The starting design is a 67-residue helical minibinder aimed at the flagellar protein FlgN from Agromyces tardus. Every structure and outcome here is computed, so a higher rank means better predicted binding, with nothing measured.

Target sequence: MLPGAPLDEHAIDLLREQLAALDRLRIGVLDELPALAPPDVIREWRSSAADRCSERIRELNADAHWIGEHLHDAALALRHRIDEVEAQLAERRAAAALAAASVATPPSEGWRWTTG

Starting design: MEELYRETLRFAEERERAGFSPAEVLLDVARFIRDYVKRNPGPSPEDALTVLKIMLRRIAGKALRRL

Folding the sequences together gives this model.
């Protein structure tokens, strides 16, 4: 058996949990937070304070979109890291299987040389 | 607005220490601010939106830094 590595399926599961958390945060920022905007504020906003609230809402939406872009980029980077870790784990498992098969396979080259 | 911010920050930190995800904390904070403004006549709607923006930046920023 090859030496143990820090990378395993548990590490991949933790990274996938982080990815899911990022995706949930992005949905919260872009889709759910605007739906939670204070309805009483919006309804009363059509009065004398309308311009100030409208500006604050614009600022909030701009920040939400900017943060959403950063969350998207972070999720893409994390997905690429997950792919790298999965590839490394697959490589290590293939090497271990090959090493095990080499120990188990009897040599036959001696017979070929004597017969031929 | 100072008091609203302080109370909102305290609430958010309690949720974070309890182990809630950034998405959960963000939405709980939004609900907290909405409820606070309904119960307390001092903060304006503009103050509520400003505090929400600050908390959005804080919560998302912490989540991004942990990557």

The binder lies along the target's helices using its own second and third. The second rests against the target's stretch from R24 to L36. The third sets leucines against hydrophobic residues such as the target's L33, L60, I67 and L71, with salt bridges alongside. Swaps always refer to binder residues, and the starting design is the first lead.

## Variant 1: E46L + A60P

The binder's E46 forms a salt bridge with the target's R52 and leans on its R56, while A60 sits against the target's I67. The variant ranks far lower. The pose shifts, and both new side chains only graze the target. Leucine cannot pair with arginine and proline disrupts helices, so either could be responsible.

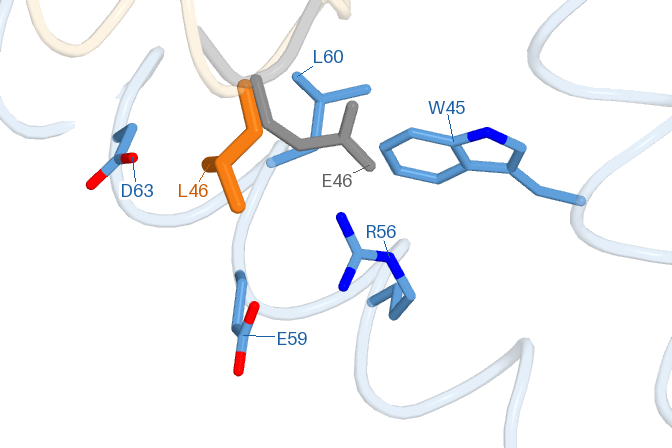
E46L near the target's W45, R56, L60 and D63, with the old binder laid onto the new pose, the old side chain gray, the new one orange and target residues blue. In every panel, a dashed line is a polar contact in that particular model; only those that persist from model to model count as bonds in the text.

## Variant 2: A60E + L64A

A60, beside the target's I67, changes along with L64, which touches the target's H70 and L71. This pair also ranks far lower. No reliable placement emerges for the binder, so there are no contacts to interpret. Adding charge while removing a leucine plausibly spoils a hydrophobic patch.

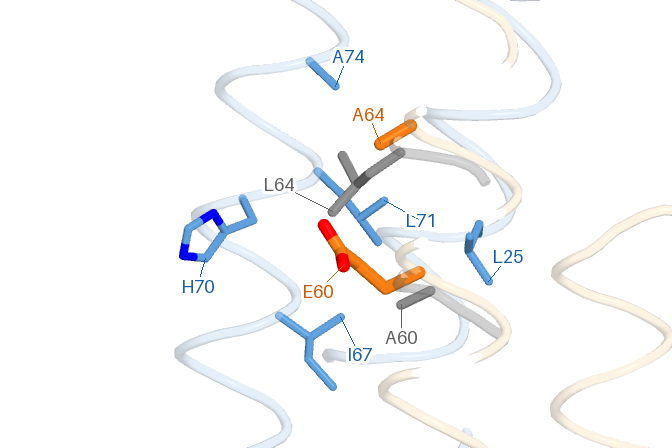
A60E + L64A with the target's I67, H70 and L71.

## Variant 3: L56I

The binder's L56 nestles among the target's V29, L33, D63, A64 and I67. Isoleucine ranks lower. It keeps only the L33 contact, and the binder's E46 loses its salt bridge. Branching closer to the backbone probably fits this pocket poorly.

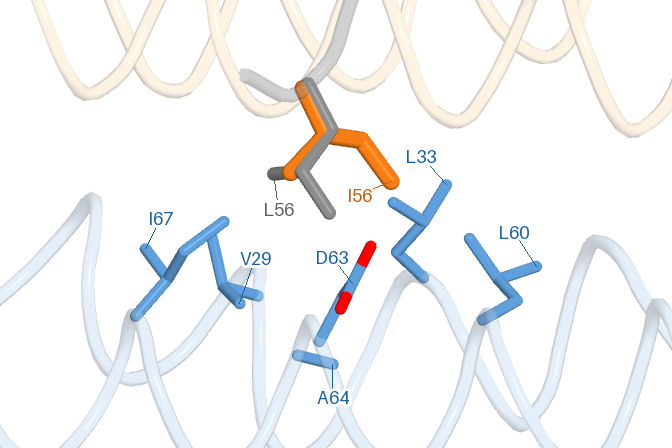
L56I among the target's V29, L33, A64 and I67.

## Variant 4: S21E

S21, in the loop before the binder's second helix, has no lasting contact with the target. The swap ranks higher and becomes the current lead. Glutamate reaches the target's R24 and forms a salt bridge, the likely source of the gain.

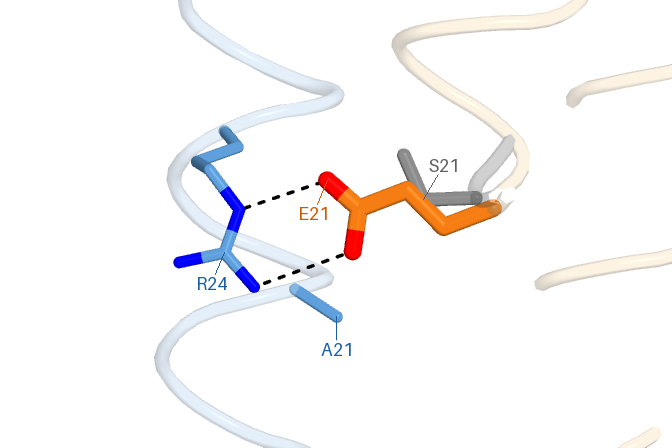
S21E beside the target's A21 and R24.

## Variant 5: E46I + A63L

E46 pairs with the target's R52, and the binder's A63 just brushes the target's L25. Together the swaps rank lower. The new L63 meets the target's L22 and L25, while I46 stays against the arginines without a salt bridge. The lost charge pair may outweigh the added packing.

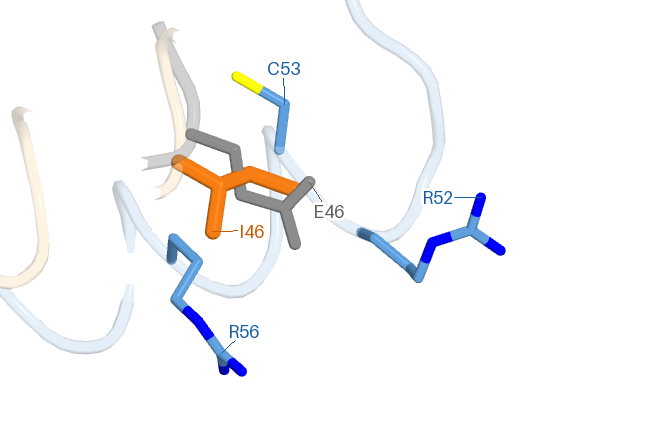
E46I with the target's R52, C53 and R56.

## Variant 6: E21N + L67F

E21 holds the new bridge to the target's R24, and the binder's last residue, L67, touches the target's L22. The result ranks below the current lead. F67 spreads across the target's Q18, L22 and L78, but N21 hardly reaches R24. Giving up that bridge is a likely cost, though the phenylalanine's effect cannot be separated.

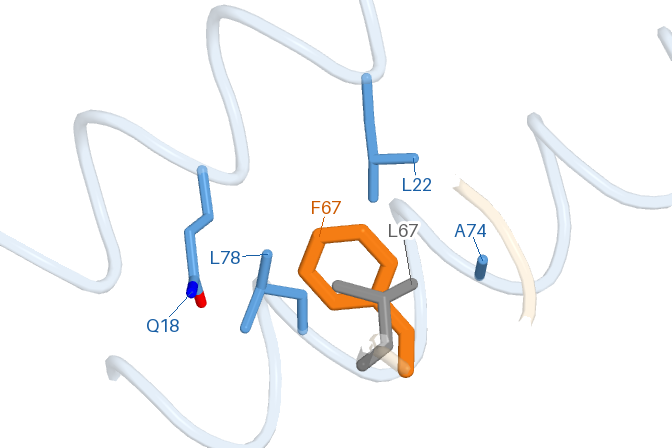
L67F with the target's Q18, L22 and L78.

## Variant 7: K53F + A60E

The binder's K53 bridges to the target's E59 and lies along its L60 and D63; A60 adjoins the target's I67. The ranking falls sharply. F53 keeps some packing but no salt bridge, and E60 hydrogen-bonds to the target's H70. Both swaps look chemically mismatched, putting a ring beside acids and an acid beside isoleucine.

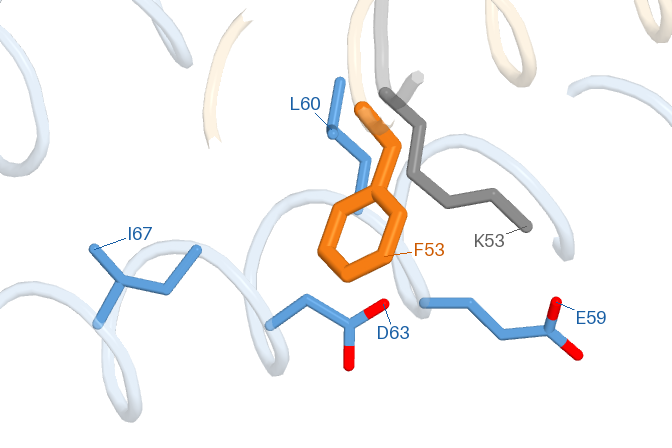
K53F with the target's E59, L60 and D63.

## Variant 8: R34F + K53R

The binder's R34 only skims the target's L36 and D40, while K53 pairs with the target's E59. This variant ranks higher, and both swaps join S21E in the current lead. F34 settles against the target's A37 and W45, and the binder's L49 now reaches W45 too. R53 bridges to both E59 and D63 on the target. Aromatic packing and broader charge pairing could each contribute.

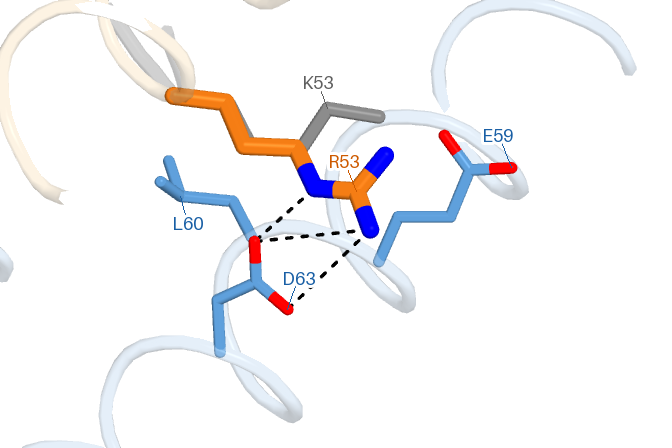
K53R with the target's E59, L60 and D63.

## Variant 9: F34H

The binder's F34 rests against the target's A37 and W45. With histidine, the design ranks lower. H34 holds no stable contact, and neighboring binder residues let go of the target's L36 and W45. This patch seems to prefer a larger, less polar ring.

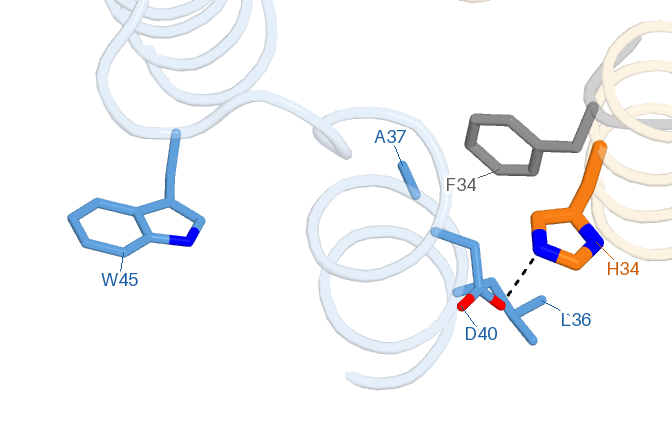
F34H near the target's L36, A37 and W45.

## Variant 10: R31T

The binder's R31 lies against the target's L36. The rank is essentially unchanged, and the current lead stays. Threonine scarcely reaches L36, suggesting that this contact matters little.

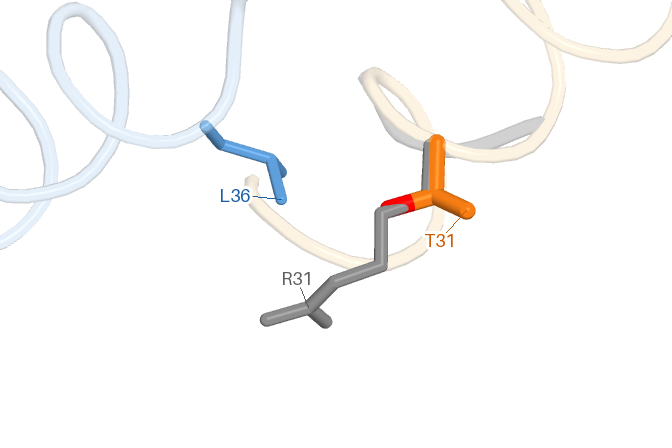
R31T beside the target's L36.

## Variant 11: E46G + L49W

E46 touches the target's R52, C53 and R56, and L49 touches its W45, R56 and I57. The combination ranks lower. Glycine gives up the salt bridge, while tryptophan reaches the target's A37 and L60 but leaves W45, as does the binder's F34. Lost charge, a more flexible helix or crowding could explain it.

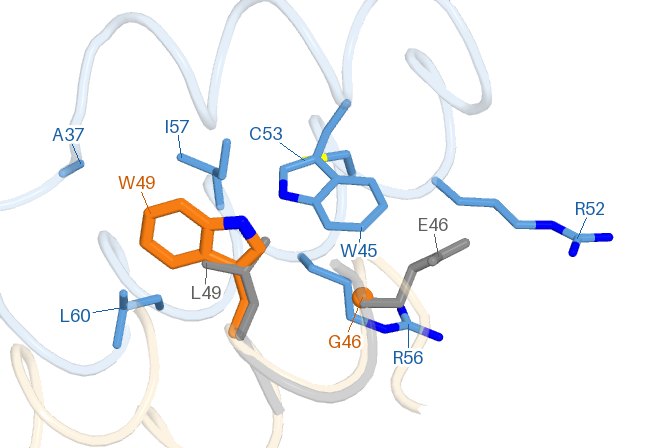
L49W + E46G with the target's W45, R52, R56 and I57.

## Variant 12: A23N + L49V

The binder's A23 sits against the target's R24 and L25, and L49 against its W45, R56 and I57. The variant ranks about level with the current lead and is not kept. N23 retains alanine's partners, while V49 trades the target's W45 for L60. A smaller hydrophobic residue appears adequate here.

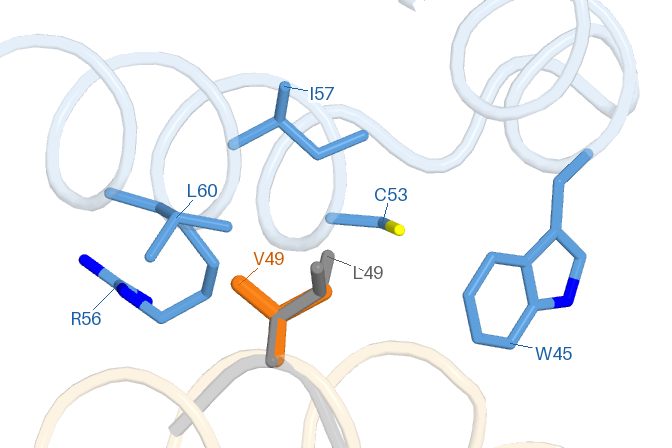
L49V with the target's W45, R56, I57 and L60.

## Variant 13: E13Q

E13, on the binder's first helix, makes no regular contact with the target. Removing its charge leaves the rank about the same. Glutamine also stays clear of the interface, which probably explains the indifference.

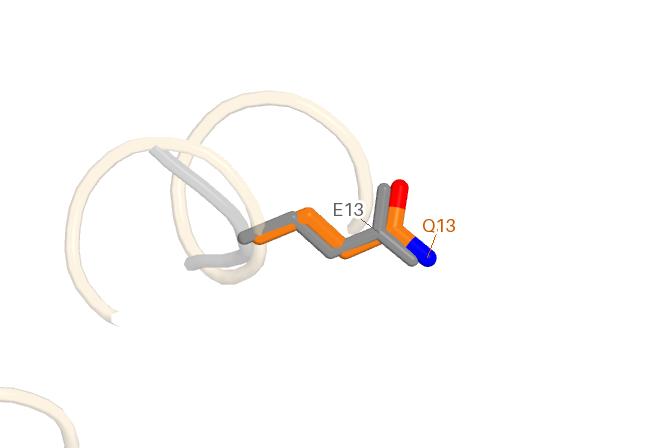
E13Q, with no target residue close enough to draw.

## Variant 14: A23N

This time A23, next to the target's R24 and L25, changes alone. Again the rank hardly moves. Asparagine touches the same residues, so there seems to be room for a modest polar side chain, with no evident benefit.

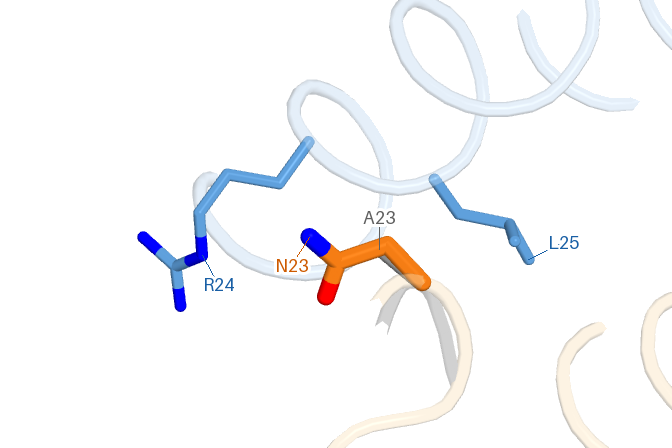
A23N with the target's R24 and L25.

## Variant 15: P45M + L64M

In the current lead, P45 touches the target's W45 and C53, and L64 its H70 and L71. The methionines rank lower. M64 keeps leucine's partners, but M45 turns toward the target's P38 and V41, and the binder's F34 and L49 lose W45 as well. Disturbing that cluster may be the cost, although neither swap is isolated.

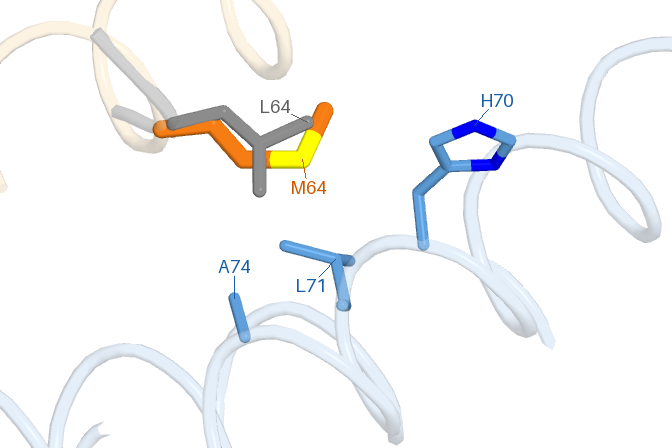
L64M with the target's H70, L71 and A74.

## Variant 16: L64Q

The binder's L64 lies against the target's H70 and L71. Glutamine ranks far lower. It still touches L71 but loses H70. With no other swap involved, this is good evidence that the position needs a hydrophobic side chain.

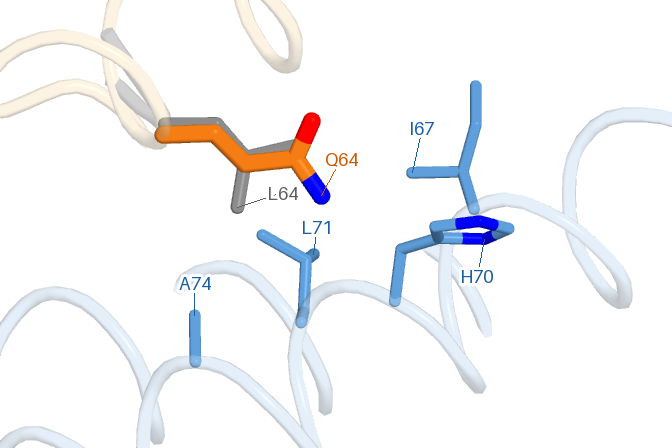
L64Q with the target's I67, H70 and L71.

## Variant 17: E24D + L49V

The binder's E24 has no persistent partner, while L49 touches the target's W45, R56 and I57. The ranking shows no real change, so the current lead stands. D24 remains unengaged, and V49 keeps leucine's partners and adds the target's L60. Valine again looks tolerated.

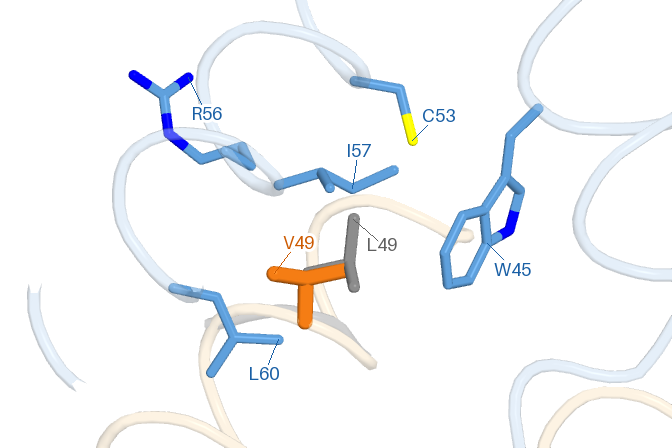
L49V among the target's W45, R56, I57 and L60.

## Variant 18: E46A + L64A

E46 supplies the bridge to the target's R52, and L64 covers its H70 and L71. Trimming both ranks far lower. A46 only grazes the target's R56, and A64 loses its hold. The third helix has probably lost an anchor near each end.

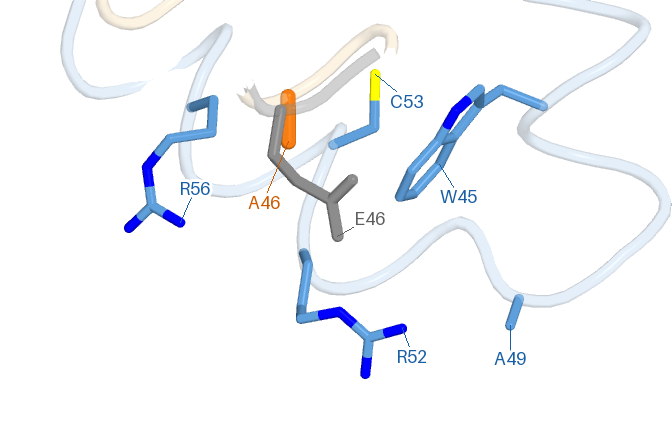
E46A with the target's R52, C53 and R56.

## Variant 19: L27Q + L49V

The binder's L27 rests against the target's E32 and L36, and L49 against its W45, R56 and I57. This variant ranks lower. Q27 keeps only a faint touch on L36, and V49 again trades the target's W45 for L60. Since L49V was tolerated in other pairings, losing the hydrophobic contact at 27 is the likelier cause.

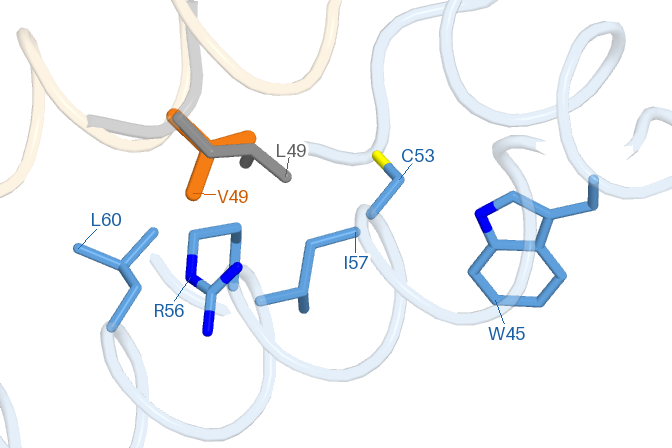
L49V beside the target's R56, I57 and L60.

## The final design

The best design is variant 8, carrying S21E + R34F + K53R. It ranks far higher than the start, and its predicted interface is confident.

Final sequence: MEELYRETLRFAEERERAGFEPAEVLLDVARFIFDYVKRNPGPSPEDALTVLRIMLRRIAGKALRRL

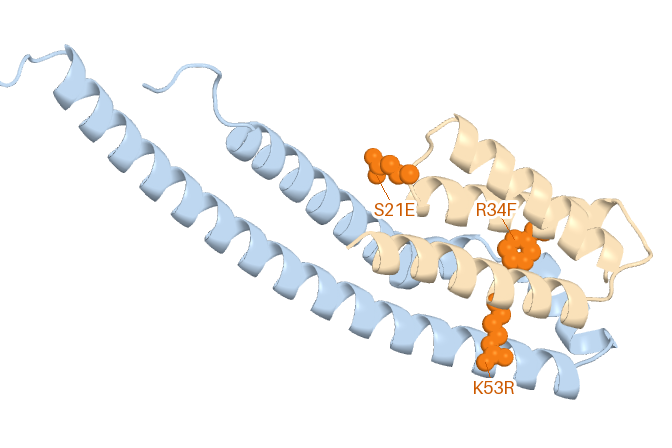
The final complex, with the target pale blue, the binder pale orange and the side chains that differ from the start as orange spheres.

## What this target wants

The predictions favor a hydrophobic strip flanked by matched charges. On the binder, leucine suits position 56, facing the target's V29, A64 and I67, and position 64, facing its H70 and L71. Phenylalanine at 34 suits the target's W45, and leucine at 27 probably matters for its L36. Position 49 appears to accept leucine or valine.

The favored charges are glutamate at 21 for the target's R24, glutamate at 46 for its R52, and arginine at 53 for its E59 and D63. The evidence at 46 and 53 comes only from paired swaps. Binder positions 13, 23, 24 and 31 tolerate the changes tried.

The predictions argue against glutamine at 64 and probably 27, isoleucine at 56, histidine at 34, and giving up salt bridges for extra hydrophobic contact. Alanine is the safer choice at 60, since every variant with proline or glutamate there ranks far lower, though always alongside another swap.